# Reading a nanobody interface with a DUF6841 protein

The nanobody covers a mixed surface on its target, a DUF6841 domain-containing protein from Mycobacteriaceae: a helix with exposed leucines, neighboring strands, and loops bearing acidic side chains. All structures and binding outcomes here come from computation, not measurement.

Target sequence: MPLDADSVDRWIAEYLGTFAACARGEVDMATLLPYYGVPLIFTSADGVTTVMTDDEAAAVIQSLIDGLRANGYHRTEVLHPEVTMLNSSSAVYRAAMSRRNSQNEEIDCPTVTYIVTDDVAGPRIVLLAAG

Starting nanobody: QLQLQESGPGLVKPSETLSLTCTVSGGSVSSSNSLWGWIRQPPGKGLEWIGHINNLGNTIYNPSLENRVTISVDTSKNQFSLKLSSVTAADTAVYYCARKKFNYLTNQFKEVRGQGTLVTVSS

The predicted pose of the binder on its target:
Amino acid sequence: MPLDADSVDRWIAEYLGTFAACARGEVDMATLLPYYGVPLIFTSADGVTTVMTDDEAAAVIQSLIDGLRANGYHRTEVLHPEVTMLNSSSAVYRAAMSRRNSQNEEIDCPTVTYIVTDDVAGPRIVLLAAG
Amino acid sequence: QLQLQESGPGLVKPSETLSLTCTVSGGSVSSSNSLWGWIRQPPGKGLEWIGHINNLGNTIYNPSLENRVTISVDTSKNQFSLKLSSVTAADTAVYYCARKKFNYLTNQFKEVRGQGTLVTVSS
């Protein structure tokens, strides 16, 4: 089936749940890593990181997880998600991402944008913009 | 260059409310990815986190203080504040305001802290 807004929304929800489960140590990085494509671009007001291999992606994602866990990260609650289809193979997903601790208290709530592409191997995040 | 400056009375009587304001320059208290908080250091002791507030108005407080603490934001003055009720001599400390923000290059929350202001609780 071609990529559409409803499928992107469900897939990102699955990804965010998997990210949080990986952060809690309930699934391994090998389960999370297939949600990302390489080349992968991380961008924020702090700068740009470009990742060219799966090993680099694993290291960057693990570093992000470790930093979030140091402040009690447990799960992400999505606020006001918005999906814009660019074509049948790509979409923009944007939302406020309320990051919560184990007591469901908000740690922070950045706006995050994903570029999702889809090919024969399935959907992949190829760009993540935070902030 | 973000700068934070604490202000308020340096002397508070027991049982009254300690009230401090932090004035923010070089940044905005309305920033969507920042936490605005208070830390204190009693004489001869380590730093104690009091709590923080985000841009949505949600607060998280140190459980040992939570029934006496209120943190609030005044966006029109670019300030945030601390109220600590029912103070005792144990609340004598240097109080610091701080901004905590996640840095995506280092993958760490980074803190900018004010110079601190001494508040003495005394009869």
């Amino acid at each position: 089936m071609p990529l559409d807004a409803d499928s992107v929304d469900r897939w990102i929800a699955e990804y965010l749940g998997t990210f949080a489960a990986c952060a809690r140590g309930e699934v391994d990085m090998a389960t999370l890593l297939p949600y990302y494509g390489v080349p992968l671009i991380f961008t924020s007001a702090d700068g740009v990181t470009t990742v060219m291999t799966d090993d680099e992606a694993a290291a960057v994602i693990q570093s992000l997880i470790d930093g979030l866990r140091a402040n009690g990260y447990h799960r992400t609650e999505v606020l006001h998600p918005e999906v814009t289809m660019l074509n049948s193979s790509s979409a923009v997903y944007r939302a406020a991402m309320s990051r919560r601790n184990s007591q469901n208290e908000e740690i922070d709530c950045p706006t995050v944008t994903y570029i999702v592409t889809d090919d024969v191997a399935g959907p992949r995040i190829v760009l993540l913009a935070a902030g | 260059q973000l700068q934070l400056q604490e202000s308020g009375p340096g002397l508070v009587k027991p049982s009254e409310t300690l009230s401090l304001t932090c004035t923010v320059s070089g940044g905005s208290v309305s920033s969507s990815n920042s936490l605005w908080g208070w830390i204190r250091q009693p004489p001869g002791k380590g730093l104690e986190w009091i709590g923080h507030i985000n841009n949505l108005g949600n607060t998280i407080y140190n459980p040992s203080l939570e029934n006496r603490v209120t943190i609030s934001v005044d966006t029109s003055k670019n300030q945030f504040s601390l109220k600590l009720s029912s103070v005792t001599a144990a609340d004598t400390a240097v109080y610091y305001c701080a901004r905590k923000k996640f840095n995506y290059l280092t993958n760490q929350f980074k803190e900018v802290r004010g110079q601190g202001t001494l508040v003495t609780v005394s009869s």

Residues are numbered sequentially along each chain, not by an antibody scheme. Each candidate modifies the running best, initially the starting nanobody.

## 1. Phenylalanine 109 to glutamine

What does a polar amide do at this CDR3 position?

Prediction: The modelled interaction gets weaker. Phenylalanine rests against target Asn71, Ile107 and Asp108, and glutamine probably cannot replace that broad face, though the variant cannot be reliably placed.

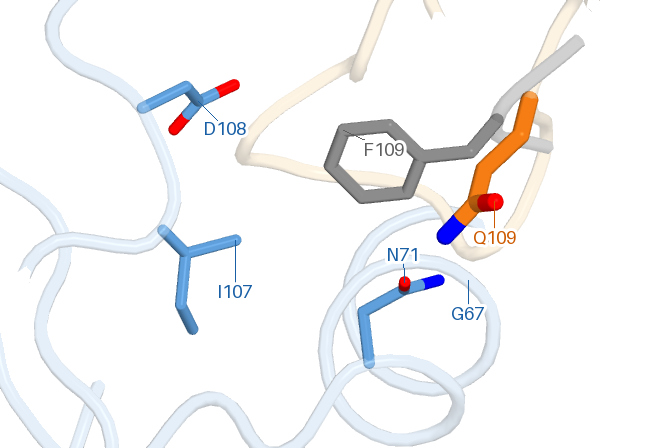
Phenylalanine 109 (gray) to glutamine (orange), overlaid on the earlier pose, with target Asn71, Ile107 and Asp108 (blue). Dashes in these pictures mark polar contacts in a single prediction; only those that persist from model to model count as bonds in the text.

## 2. Lysine 101 to arginine

Does it matter which positive side chain sits here in CDR3?

Prediction: Arginine is computed to be favorable and is carried forward. Lysine has no steady partner, whereas arginine forms a salt bridge with target Asp46, perhaps helped by its longer reach. Binder Asn103 also gains a hydrogen bond to that aspartate.

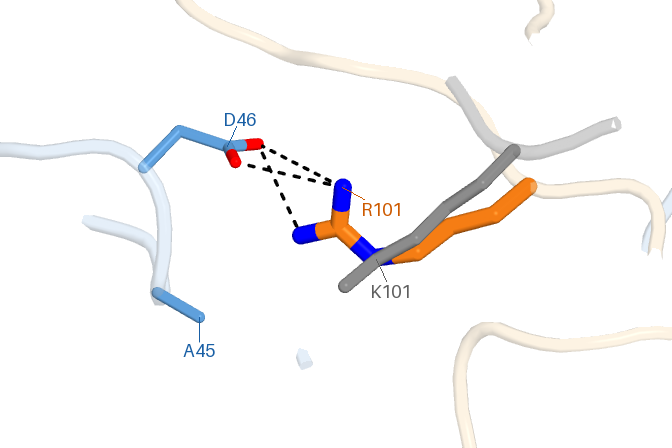
Lysine 101 to arginine, beside target Ala45 and Asp46.

## 3. Phenylalanine 102 to histidine

How does a smaller, more polar CDR3 ring fare?

Prediction: It underperforms in silico. Packing against target Leu64, Gly67 and Leu68 gives way to a hydrogen bond with target Arg99, while binder Asn54 and Asn103 lose hydrogen bonds. The helix seems to prefer a nonpolar partner.

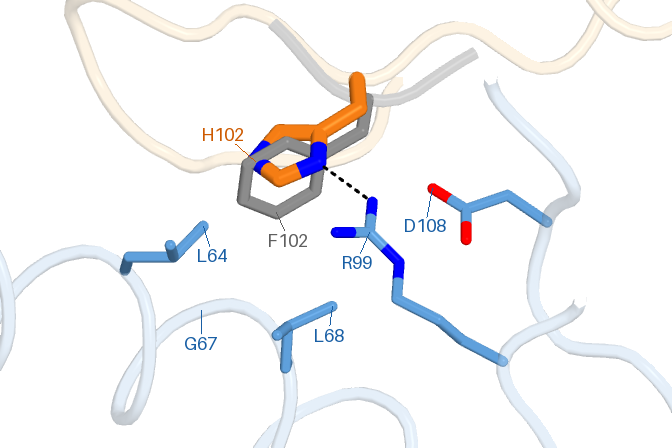
Phenylalanine 102 to histidine, with target Leu64, Gly67, Leu68 and Arg99.

## 4. Arginine 101 to glycine, leucine 105 to tryptophan

What if one CDR3 side chain disappears while another grows?

Prediction: This is a far poorer predicted binder. Both original residues contact target Asp46, and the variant has no dependable pose. Glycine cannot form the salt bridge and tryptophan may crowd the site, but their effects cannot be separated.

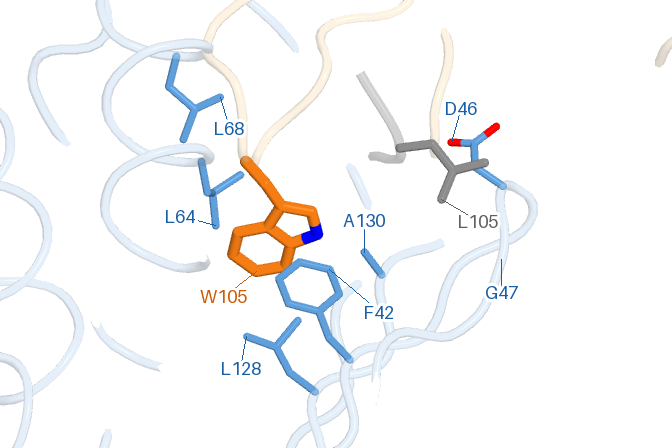
Leucine 105 to tryptophan, overlaid on the earlier pose, with target Phe42, Asp46 and Leu64.

## 5. Tyrosine 104 to phenylalanine

What follows from removing this CDR3 hydroxyl?

Prediction: The modelled interaction gets much weaker. Tyrosine nestles against target Ser44, Leu64 and Ala130, with a backbone hydrogen bond to Asp46 and another hydrogen bond to Arg99. The variant's placement is uncertain, but losing the hydroxyl's bond to that arginine is the likely cost.

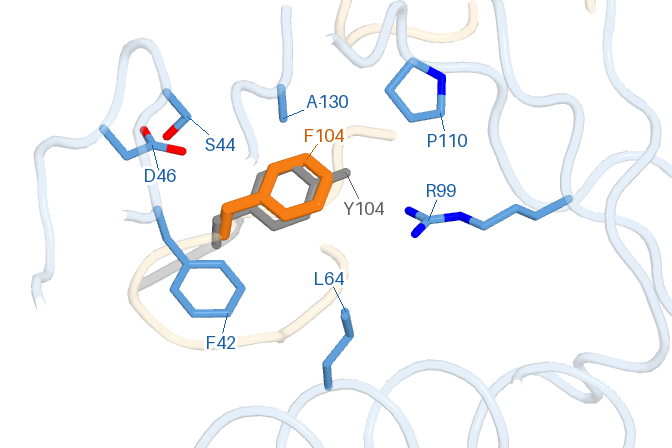
Tyrosine 104 to phenylalanine, among target Ser44, Asp46, Leu64, Arg99 and Ala130.

## 6. Leucine 105 to isoleucine

Does moving a side-chain branch in CDR3 matter?

Prediction: Computed binding is about the same, so leucine stays. Either isomer lies against target Asp46, suggesting that the exact branching matters little.

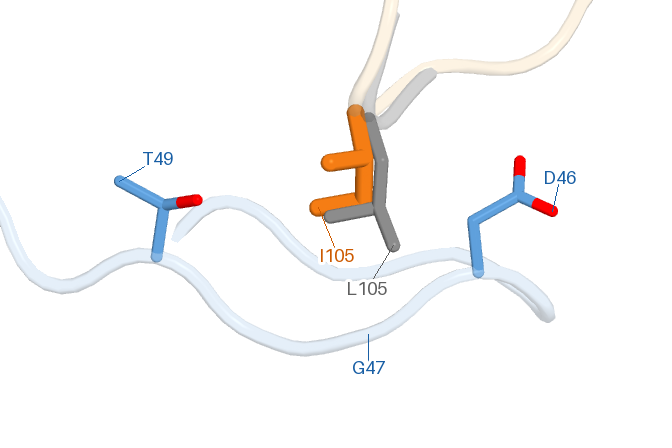
Leucine 105 to isoleucine, near target Asp46, Gly47 and Thr49.

## 7. Phenylalanine 102 to lysine

How does a flexible, charged chain compare with the ring?

Prediction: Lysine is computed to be strongly unfavorable. No trustworthy pose emerges, but a charge plausibly suits the nonpolar patch of target Leu64, Gly67 and Leu68 poorly.

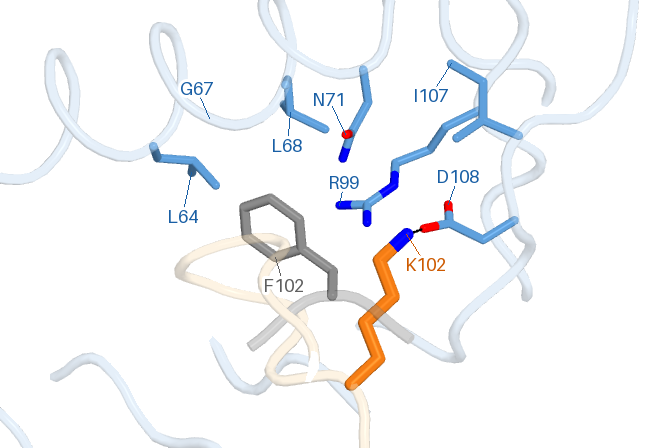
Phenylalanine 102 to lysine, with target Leu64, Gly67, Leu68 and Arg99.

## 8. Serine 32 to leucine

What does extra bulk do in CDR1?

Prediction: The candidate underperforms badly in silico. Serine only grazes target Cys109, Pro110, Thr111 and Gly131. Leucine may not fit that space, although the variant's pose is too uncertain to show a clash.

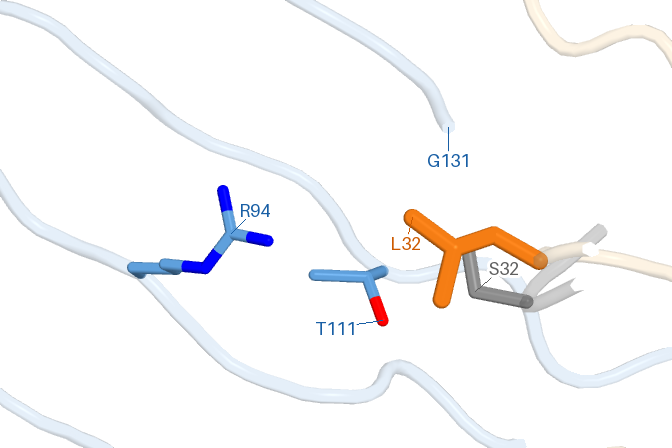
Serine 32 to leucine, overlaid on the earlier pose, with target Arg94, Thr111 and Gly131.

## 9. Lysine 100 to leucine

What happens when this CDR3 position turns nonpolar?

Prediction: Modelled binding becomes far weaker. Lysine's light contact with target Asn71 and Ile107 does not explain so large a loss, and the variant cannot be placed with confidence. Its charge or hydrogen-bonding ability may matter.

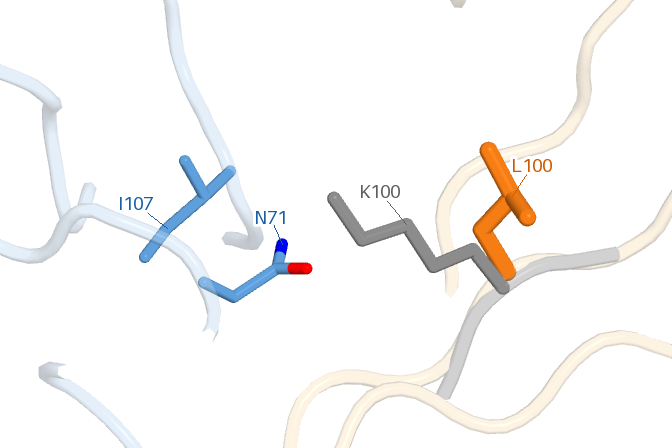
Lysine 100 to leucine, overlaid on the earlier pose, with target Asn71 and Ile107.

## 10. Leucine 56 to arginine

What does a positive charge do here in CDR2?

Prediction: The candidate is roughly level in silico, and leucine remains. Leucine brushes target Leu79 and Ala96. Arginine forms a salt bridge with target Glu106 but also approaches target Arg100, so attraction and repulsion may cancel.

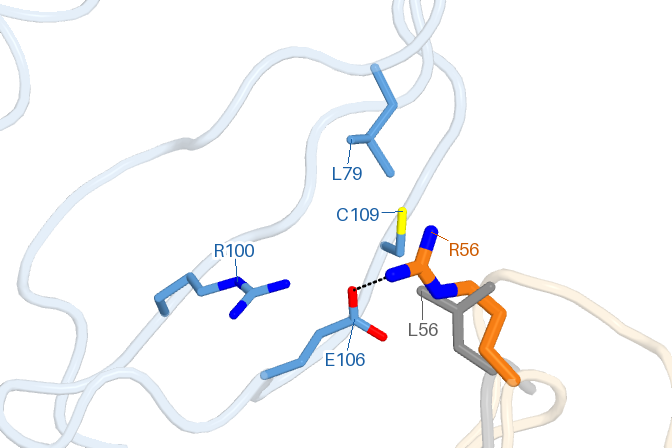
Leucine 56 to arginine, with the earlier binder overlaid on the new pose, near target Leu79, Arg100 and Glu106.

## 11. Isoleucine 60 to tyrosine

How does a hydroxyl-bearing ring fare in CDR2?

Prediction: This is a better predicted binder and becomes the running best. Isoleucine touches target Glu105 and Glu106; tyrosine keeps the latter contact and hydrogen-bonds to target Arg100. Binder His52 also engages target Glu106, and binder Leu56 settles against target Ala96, so the benefit may be spread across the loop.

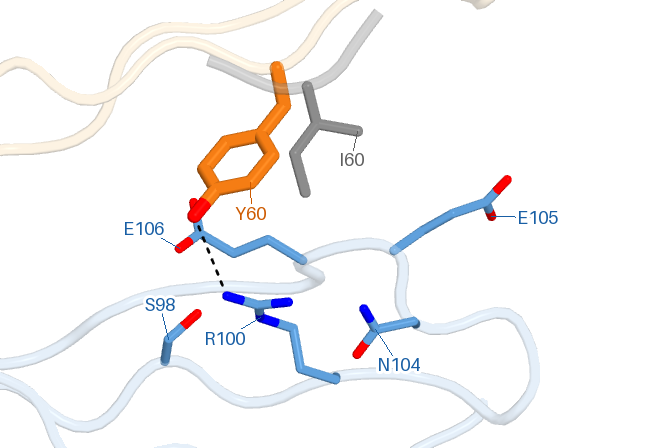
Isoleucine 60 to tyrosine, beside target Arg100, Glu105 and Glu106.

## 12. Asparagine 54 to phenylalanine, phenylalanine 102 to arginine

What if CDR2 gains a ring while CDR3 trades one for a charge?

Prediction: The pair is computed to be highly unfavorable. Phenylalanine cannot reproduce asparagine's hydrogen bond to target Glu106, and arginine replaces the ring covering the target helix. Either could be responsible, and no reliable pose distinguishes them.

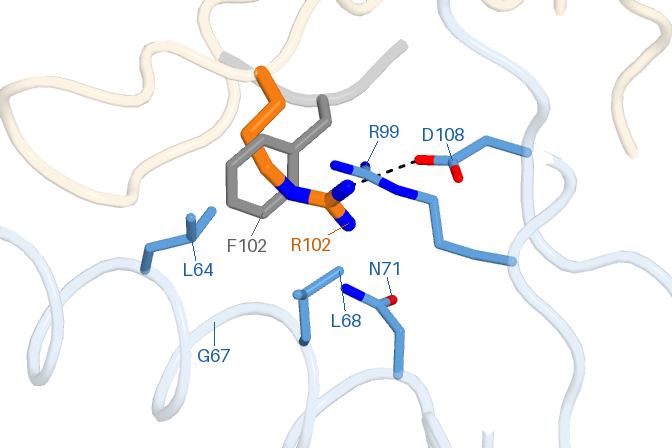
Phenylalanine 102 to arginine, with target Leu64, Gly67, Leu68 and Arg99.

## 13. Arginine 101 to asparagine

How does a short, neutral amide compare here?

Prediction: It makes a much poorer predicted binder. The new geometry is unresolved, but asparagine lacks the charge and reach behind the salt bridge to target Asp46, which probably contributes.

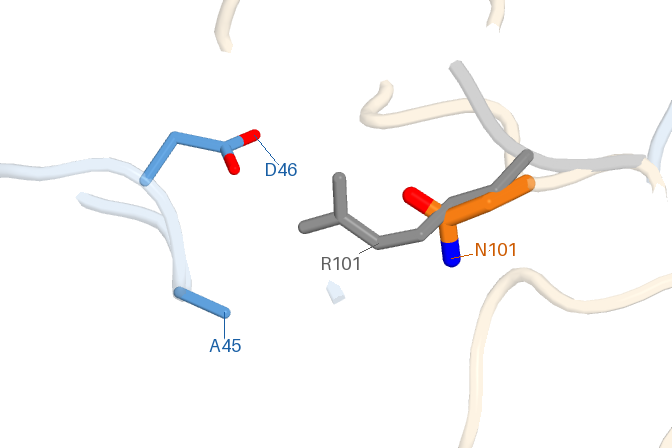
Arginine 101 to asparagine, overlaid on the earlier pose, with target Ala45 and Asp46.

## 14. Leucine 35 to serine, phenylalanine 102 to tyrosine

What do hydroxyls in CDR1 and CDR3 do together?

Prediction: The modelled interaction weakens. Serine gives up leucine's packing against target Asp108. Tyrosine keeps the helix contacts and adds a hydrogen bond to the backbone of target Leu64, while binder Lys100 loses its bond to the backbone of target Ile107. Neither substitution can be blamed alone.

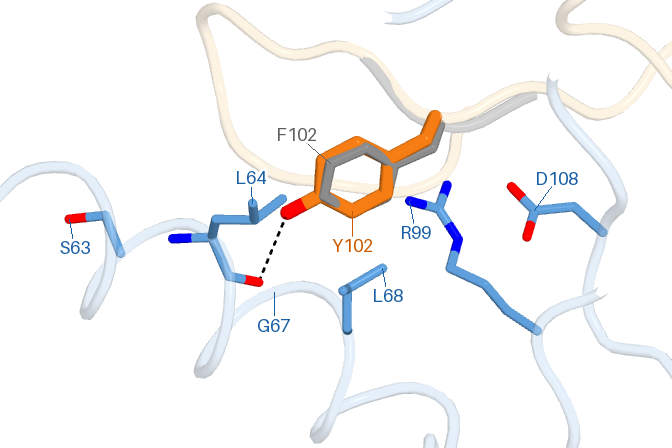
Phenylalanine 102 to tyrosine, against target Leu64, Gly67 and Leu68.

## 15. Leucine 35 to aspartate

What about an acid at this CDR1 position?

Prediction: Aspartate is computed to be unfavorable. Instead of packing against target Asp108, the side chain sits near target Glu106, where like charges probably repel. Binder His52 loses its hold on that glutamate, and binder Tyr60 switches its hydrogen bond from target Arg100 to Glu106.

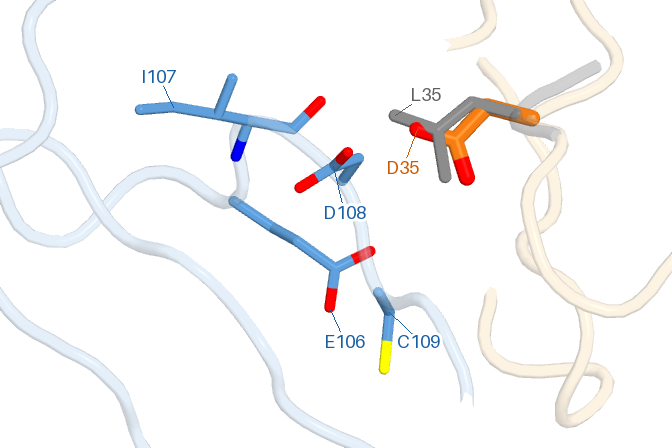
Leucine 35 to aspartate, near target Glu106 and Asp108.

## 16. Asparagine 103 to histidine

Does exchanging this CDR3 amide for a ring matter?

Prediction: Modelled binding is essentially unchanged, so asparagine stays. Its hydrogen bond to target Asp46 dwindles to a glancing contact with histidine. That bond may be dispensable, or offset by new packing elsewhere, such as binder Asn33 against target Gly131.

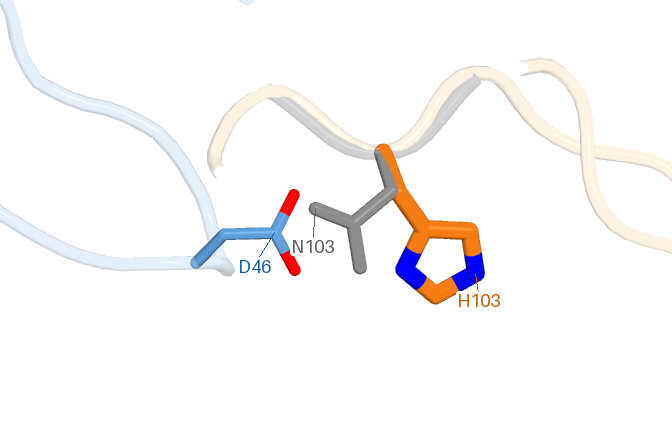
Asparagine 103 to histidine, beside target Asp46.

## 17. Leucine 56 to isoleucine, tyrosine 60 to phenylalanine

What comes of shifting a branch and removing a hydroxyl in CDR2?

Prediction: The pair outperforms the running best in silico and is kept. Isoleucine retains contact with target Leu79 and Ala96. Phenylalanine packs against target Arg100 instead of hydrogen-bonding to it and still touches target Glu106, against which binder Asn54 now also packs. A closer fit may explain the gain, but neither substitution is tested alone.

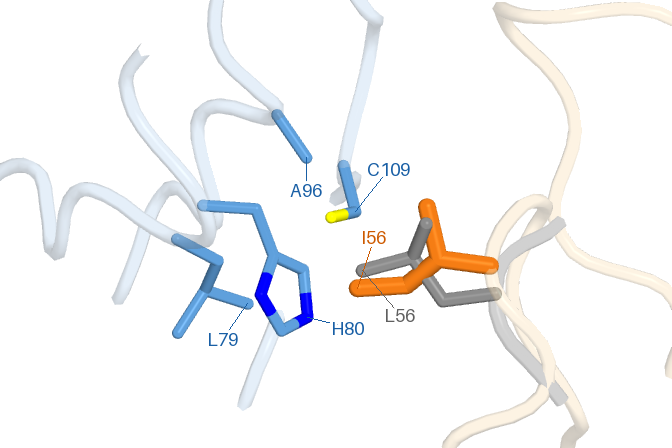
Leucine 56 to isoleucine, among target Leu79, His80, Ala96 and Cys109.

## The overall best

Candidate 17 is a far better predicted binder than the start, and its interface is modelled with confidence. It carries lysine 101 to arginine, leucine 56 to isoleucine and isoleucine 60 to phenylalanine.

Final sequence: QLQLQESGPGLVKPSETLSLTCTVSGGSVSSSNSLWGWIRQPPGKGLEWIGHINNIGNTFYNPSLENRVTISVDTSKNQFSLKLSSVTAADTAVYYCARKRFNYLTNQFKEVRGQGTLVTVSS

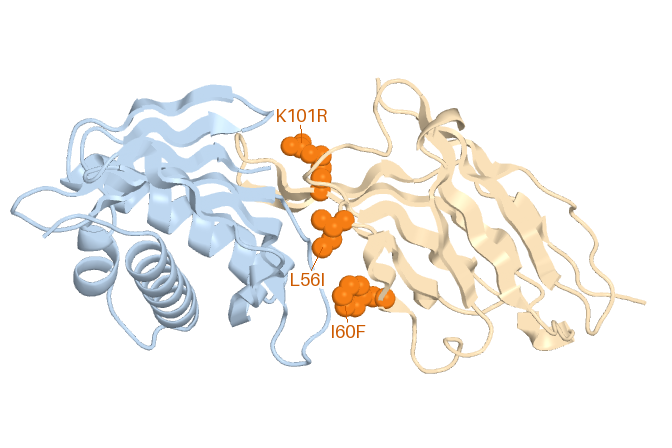
The final complex, with the target pale blue, the binder pale orange and side chains that differ from the start as orange spheres.

## What this target wants

In CDR3, the predictions favor nonpolar rings at binder positions 102 and 109, against the target helix. They also favor specific polar partners: binder Tyr104, with its hydroxyl, for target Arg99, and binder Arg101 for target Asp46. Binder Lys100 is preferred over leucine and, in the final model, hydrogen-bonds to target Asn71 and the Ile107 backbone.

In CDR2, they favor an aromatic ring at 60, beside target Arg100 and Glu106, with no apparent need for a hydroxyl. The best design pairs it with an aliphatic residue at 56, while binder His52 and Asn54 hydrogen-bond to that glutamate. In CDR1, they favor small Ser32 and nonpolar Leu35.

Binder positions 56, 103 and 105 show some tolerance. The predictions argue against histidine or positive charge at 102, glutamine at 109, short neutral residues at 101, bulk at 32, and an acid at 35 beside the target's acidic loop.